The site on NADH-quinone oxidoreductase subunit E from Pseudomonadota posed a problem of mixed chemistry. Its helices, strands and loops presented aromatic rings and leucines alongside histidines and backbone groups able to form hydrogen bonds. A binder had to cover the greasy surfaces without leaving buried polar atoms unpartnered.

Target sequence: MTESTTTQTVQTIIAELKDKQGALLPILHSIQDALGYIPADSVPAIAQELNLSRAEVHGVISFYHYFRDTPAGKHTVHLCRAESCQSMGSNALEAHVKAKLGIDYHETTADGQFSLEPVYCLGNCACSPAMQIDEEIYGRVSAESFDDIINDLGADA

Starting design, an 88-residue minibinder: SKELFKALFDRAMQEGDVDRMTRIMLRAKELAARDPRYARMVEGMRQILDMLMFEYAESGLDEEYLRRFARENREELMRILEEEIARQ

This is the structural model for those sequences.
């Protein structure tokens, strides 16, 4: 077997989960947790093992903005769009973030450093405006503190 | 009809059946490709399902948590859908 480590990871995940009821979503989540995206060449194997068409598998992957079909940037900025965040000025922060990064939601900066995604916290954002970058949650983020965070993360490139 | 899709989606959510919610949304998306009147309903379903996928990932792929989250937040999630359908 001369397949890449990526292929081995995908096959292991499929083998572990294929017998679950409703296995497609757990498989897709596990692949994305492991690899950062869903490789296009994993679709045939997923479809075959789950007895689904490739179109069905691709449809699920492409429909959810959550699943990625290309690698994300080195860092992913999740910006909360909950109503409580909007009332605390998150719309102004949103505009600043898009301008600073030069991208919209679901896009990645040209240098591959940052991706921008929305997140909706159903009443969980006590510290608005809030964002999550990678695994860290930041509350009461200002335009200035966002710039500082991004400049620090970008300097480590 | 849109009312049928909404009722099926709501029922699946009451049962915590995210796979069925996904299938209902994908069927609605097929109709939206031919009838733009379904487009806002599909967008609302997408927003809800993306939220559920984020929660699932944050829980460490805890299926029981995901089912409970969908059931416990059903009213707010369905309000998001209705608001998107109603947008001009």
């Amino acid at each position: 077997m001369t397949e890449s480590t990526t292929t081995q990871t995908v096959q292991t995940i499929i083998a572990e989960l294929k017998d679950k009821q409703g296995a497609l979503l757990p498989i897709l989540h596990s692949i994305q947790d492991a690899l950062g995206y869903i490789p296009a060449d994993s679709v045939p194997a997923i479809a075959q093992e789950l007895n689904l068409s490739r179109a069905e598998v691709h449809g699920v992957i492409s429909f959810y903005h959550y699943f990625r079909d290309t690698p994300a940037g080195k860092h992913t900025v999740h910006l909360c769009r909950a109503e409580s965040c909007q009332s605390m000025g998150s719309n102004a922060l949103e505009a600043h973030v898009k301008a600073k990064l030069g991208i919209d939601y679901h896009e990645t900066t040209a240098d591959g450093q940052f991706s921008l995604e929305p997140v909706y916290c159903l009443g969980n954002c006590a510290c608005s405006p809030a964002m999550q970058i990678d695994e860290e949650i930041y509350g009461r983020v200002s335009a200035e503190s966002f710039d500082d965070i991004i400049n620090d993360l970008g300097a480590d490139a | 009809s849109k009312e049928l899709f909404k009722a099926l989606f709501d029922r699946a959510m009451q049962e915590g059946d995210v796979d069925r919610m996904t299938r209902i949304m994908l069927r609605a998306k097929e109709l939206a490709a031919r009838d733009p009147r379904y487009a806002r309903m599909v967008e609302g379903m997408r927003q809800i399902l993306d939220m559920l996928m984020f929660e699932y990932a944050e829980s460490g792929l805890d299926e029981e948590y995901l089912r409970r989250f969908a059931r416990e937040n059903r009213e707010e999630l369905m309000r998001i859908l209705e608001e998107e359908i109603a947008r001009q």

Every structure and binding outcome described here was computed, and none was measured.

## Trial 1: positions 42, 51, 61 and 69

V42N/M51W/L61V/F69G gave a much lower predicted affinity than the starting design, which remained the parent sequence. The binder's Val42 had rested on the target's Phe63, and its Leu61 on His29. Its Met51 had lain against the target's Tyr120 and Leu122, with Phe69 also covering Leu122. The variant could not be placed reliably, so these simultaneous disturbances could not be separated.

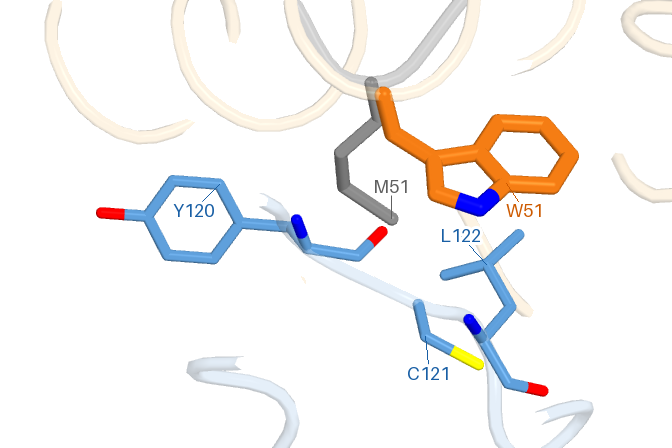
M51W beside the target's Tyr120, Cys121 and Leu122, with the old side chain gray, the new one orange and target residues blue. Each close-up shows one of several predicted models, with close polar atoms joined by dashes; the discussion ignores those that don't recur across predictions.

## Trial 2: positions 25 and 51

M25L/M51Y was expected to be a weaker binder and was dropped. The binder's Met25 had touched the target's Phe63 from helix 2, while Met51 belonged to helix 3. Branched leucine and aromatic tyrosine adapt less readily than methionine, which may have mattered, but no dependable model of the complex emerged.

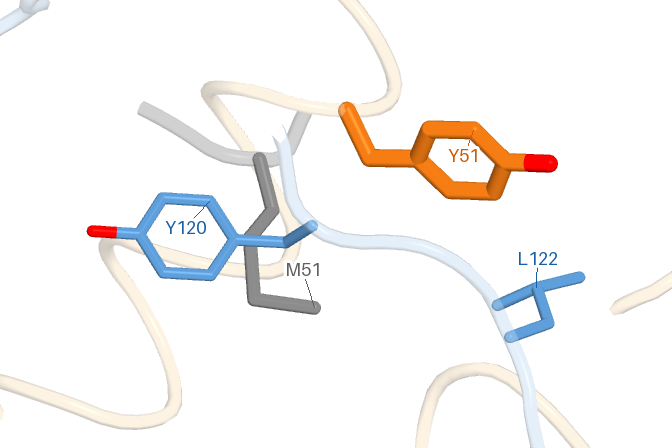
M51Y near the target's Tyr120 and Leu122.

## Trial 3: positions 25, 55 and 61

With M25H/E55F/L61F, predicted affinity fell, and the parent sequence stood. Rings replaced the binder's Met25 at the target's Phe63, its loop residue Leu61 at His29, and its Glu55, which had no consistent partner. The binding geometry became uncertain, leaving the cause unknown.

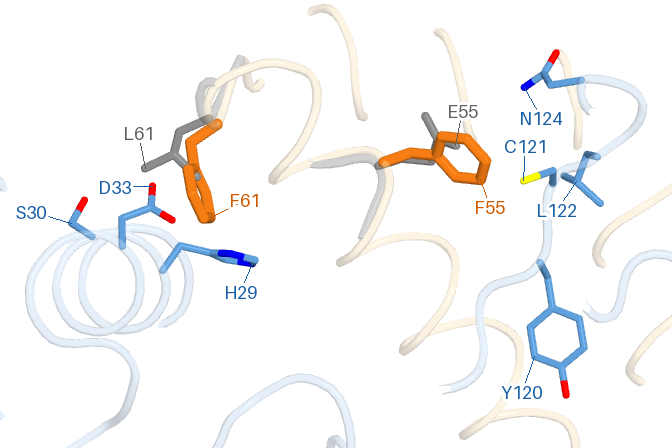
L61F and E55F, overlaid on the earlier design's pose, near the target's His29, Asp33, Tyr120 and Leu122.

## Trial 4: positions 54 and 77

F54I/L77N lowered predicted affinity and was not kept. The binder's Phe54 had reached the target's strand residues His78 and Val119, and its Leu77, in helix 4, had covered Leu122. Both substitutions removed hydrophobic surface, a plausible cost, though the variant's placement was too doubtful to confirm it.

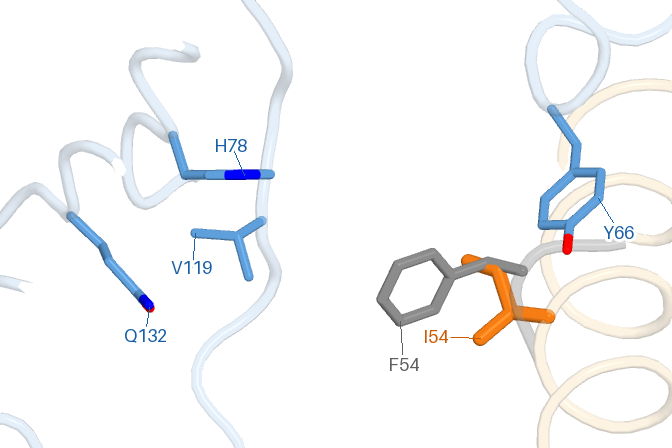
F54I with the target's Tyr66, His78, Val119 and Gln132.

## Trial 5: positions 47, 50 and 63

The Q47N/D50T/E63H variant was expected to bind more weakly and was set aside. The binder's Asp50 had hydrogen-bonded to the backbone of the target's His65 and Tyr66, and its Glu63 had formed a salt bridge with Lys20. Its Gln47 had no stable contact. Removing the carboxylates could have cost those polar links, but no trustworthy arrangement was found.

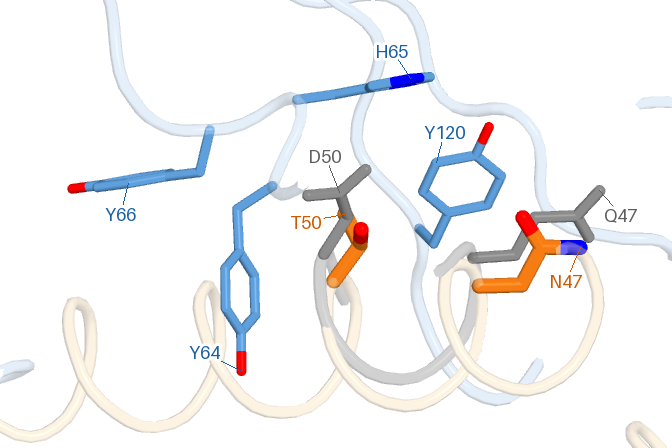
D50T and Q47N near the target's Tyr64, His65, Tyr66 and Tyr120.

## Trial 6: positions 49 and 69

Predicted affinity was lower for L49Y/F69Y, so the parent sequence stayed. The binder's Leu49 had sat against the target's Tyr64, and its Phe69 against Leu122. Tyrosine added bulk and a hydroxyl at each nonpolar contact, perhaps more than would fit, although the new interface could not be modelled with confidence.

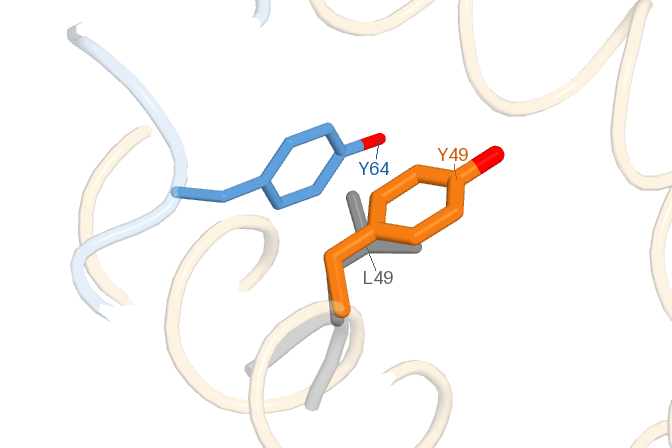
L49Y beside the target's Tyr64.

## Trial 7: positions 53 and 55

M53D/E55K was expected to be a much stronger binder and became the parent sequence. The binder's Met53 had nestled among the target's Leu25, His29, Tyr64 and Tyr66. Aspartate kept only His29 and Tyr64 but hydrogen-bonded to the histidine. Nearby, the binder's Asp50 gained a hydrogen bond to the target's His65 and its Tyr56 reached Leu25, while some other packing was lost.

Lys55, like the glutamate before it, had no regular target partner. Its reversed charge might have acted at a distance or within the binder, so neither substitution could take sole credit.

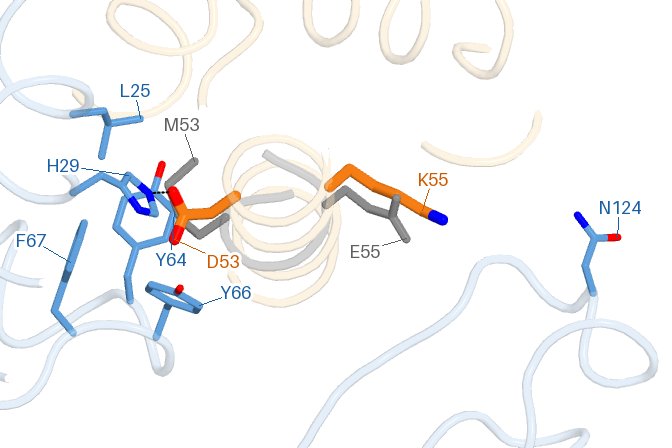
M53D and E55K with the target's Leu25, His29, Tyr64 and Tyr66.

## Trial 8: position 25

M25G raised predicted affinity and was carried forward. Glycine only grazed the target's Phe63, where methionine had packed, but the binder's Leu26 and Lys29 now settled against that ring, and Leu26 also reached the target's Val60. Removing a side chain may have let helix 2 seat more closely.

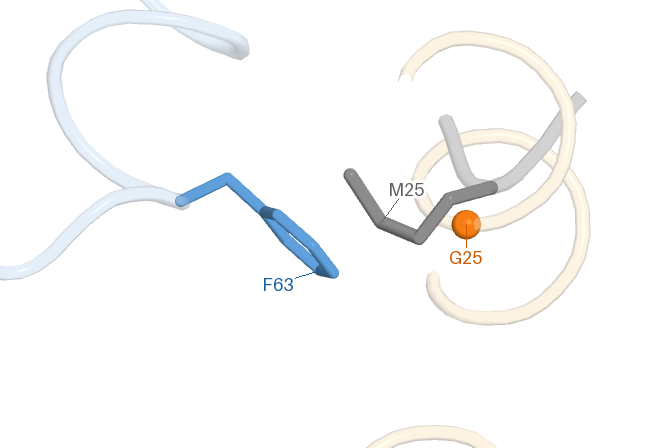
M25G beside the target's Phe63.

## Trial 9: positions 47, 53 and 61

Q47R/D53M/L61I was expected to bind more strongly and replaced the parent sequence. The binder's Arg47 hydrogen-bonded to the target's Tyr120, which glutamine had only leaned on. The restored Met53 gave up aspartate's hydrogen bond but spread across the target's Leu25, His29, Tyr64, Tyr66 and Phe67. Ile61 extended the binder's loop contact from His29 to the target's Pro26 and Ser30. Broader packing may have helped, and aspartate at position 53 was evidently not essential.

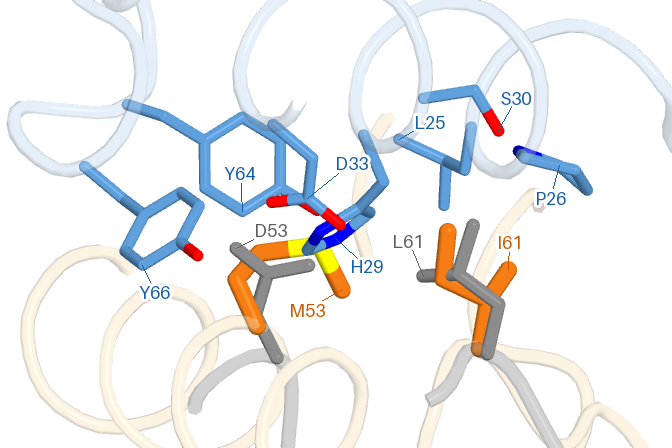
D53M and L61I near the target's Leu25, Pro26, His29, Ser30, Tyr64 and Tyr66.

## Trial 10: positions 26, 46, 47 and 57

L26F/R46K/R47H/A57E sharply reduced predicted affinity and was discarded. The binder's Phe26 lost leucine's contact with the target's Val60. Its Lys46 and His47 lost the arginines' hydrogen bonds to the target's Phe63 backbone and Tyr120, respectively. Glu57, replacing an alanine that scarcely met the target, hydrogen-bonded to the target's Tyr66 but approached the like-charged Asp33. The binder's Phe54 also left the target's Tyr66 and His78. Any of these could have contributed.

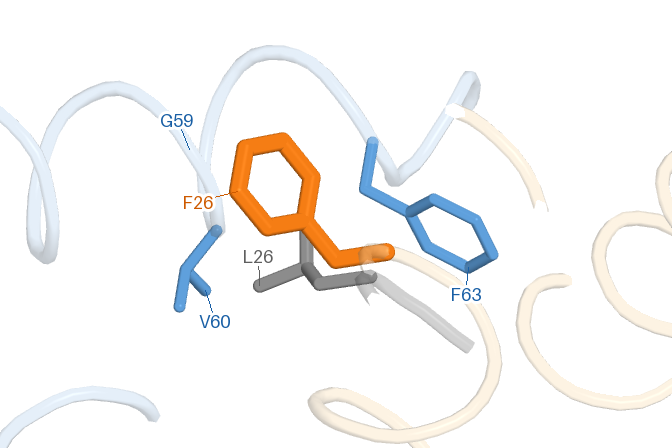
L26F with the target's Gly59, Val60 and Phe63.

## Trial 11: positions 26, 51 and 69

A weaker binder was expected from L26G/M51Q/F69E, and the parent sequence was retained. Gly26 barely reached the target's Phe63, whereas leucine had covered Gly59, Val60 and Phe63. The binder's Gln51 merely brushed the target's Tyr120 and Leu122, where methionine had packed, and Glu69 lost phenylalanine's hold on Leu122. Thinner hydrophobic coverage was the likely cost.

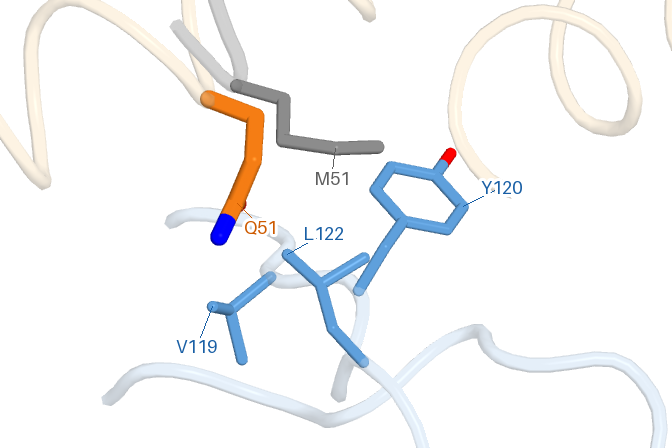
M51Q near the target's Val119, Tyr120 and Leu122.

## Trial 12: positions 47, 56, 57 and 61

Predicted affinity rose with R47Q/Y56W/A57P/I61L, which became the parent sequence. The binder's Gln47 preserved the hydrogen bond to the target's Tyr120, so that bond did not require arginine. The larger ring of Trp56 added the target's Pro26 to tyrosine's partners, Leu25 and His29. Pro57 pressed on His29, which alanine had only skimmed, and the binder's Met53 backbone hydrogen-bonded to that histidine. These gains plausibly outweighed the retreat of Leu61, which kept little of isoleucine's contact.

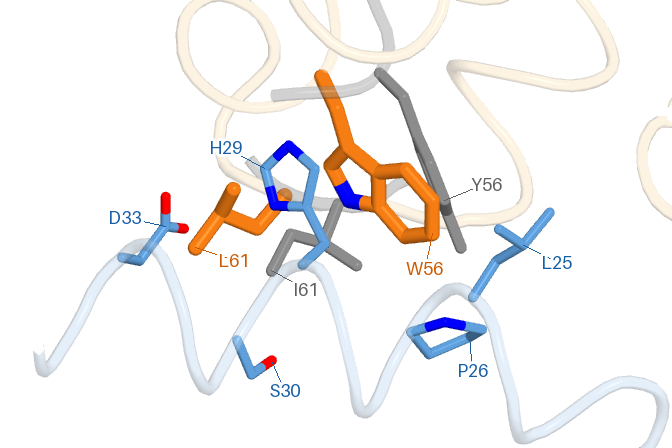
I61L and Y56W near the target's Leu25, Pro26, His29 and Ser30.

## Trial 13: position 54

F54I alone was expected to be a weaker binder and was not adopted. Phenylalanine had spanned the target's Tyr66, His78 and Val119, whereas isoleucine touched only Tyr66. The shorter, branched side chain apparently could not reach the strands, suggesting that hydrophobicity alone was insufficient here.

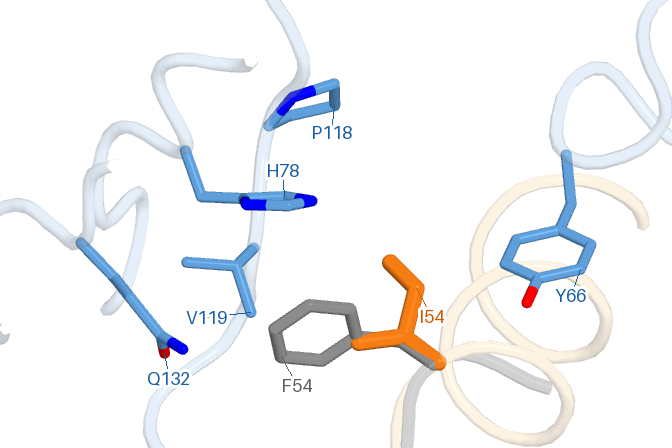
F54I with the target's Tyr66, His78 and Val119.

## Trial 14: positions 46 and 50

For R46N/D50E, predicted affinity was far lower, and the parent sequence stayed. The binder's Asn46 still hydrogen-bonded to the target's Phe63 backbone but lost arginine's packing on His65. Glu50 kept aspartate's bonds to the target's His65 and Tyr66 backbone. Elsewhere, the binder's Lys29 and Val42 left the target's Phe63, and its Gln47 lost the bond to Tyr120. Altered side-chain lengths may have preserved local bonds at the expense of the wider fit.

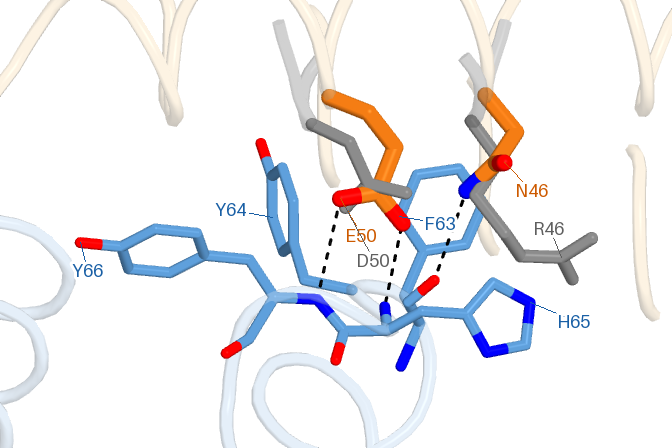
D50E and R46N beside the target's Phe63, Tyr64, His65 and Tyr66.

## Trial 15: positions 46, 50, 51 and 58

R46M/D50I/M51Y/E58H was expected to bind far more weakly and was dropped. Methionine and isoleucine could not supply the hydrogen bonds that the binder's Arg46 and Asp50 had made to the target's backbone. Tyrosine replaced Met51 at the target's Tyr120, while the binder's Glu58 had lacked a lasting contact. With no reliable model of the complex, the lost bonds remained only a likely explanation.

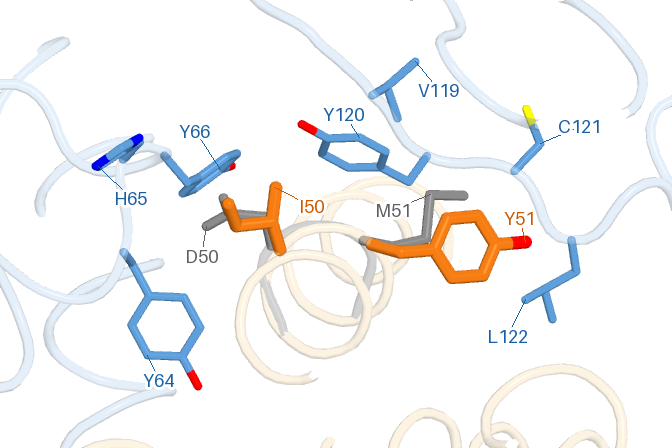
D50I and M51Y near the target's His65, Tyr66, Tyr120 and Leu122.

## What the target wants from a binder

The best design came from trial 12. It differed from the start by M25G/E55K/Y56W/A57P, with a confidently modelled interface and a much higher predicted affinity.

Final sequence: SKELFKALFDRAMQEGDVDRMTRIGLRAKELAARDPRYARMVEGMRQILDMLMFKWPESGLDEEYLRRFARENREELMRILEEEIARQ

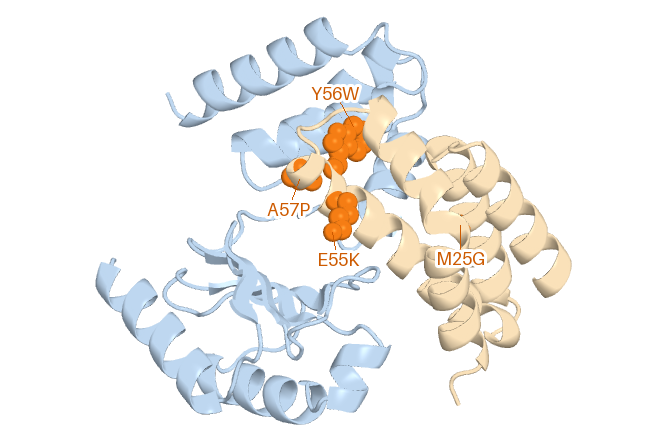
The whole final complex, with the target pale blue, the binder pale orange and side chains that differ from the start as orange spheres.

The predictions favored an interface centred on the binder's helix 3. Arg46 and Asp50 bonded to the target's backbone at Phe63, His65 and Tyr66, while glutamine or arginine at position 47 bonded to Tyr120. Around these polar links, they favored the binder's Phe54 reaching the target's strands, Met51 on Tyr120, and Met53, Trp56 and Pro57 around His29, although aspartate also served at position 53. On the flanks, they favored glycine at binder position 25, Leu26 on the target's Phe63, and Phe69 and Leu77 over its Leu122. Lys55 accompanied the gains without a clear contact.

The predictions argued against shortening Phe54, changing the Arg46 and Asp50 pair, making the hydrophobic contacts polar, or placing an acid near the target's Asp33. Only M25G and F54I were tested alone, so the other preferences were inferred from combined substitutions.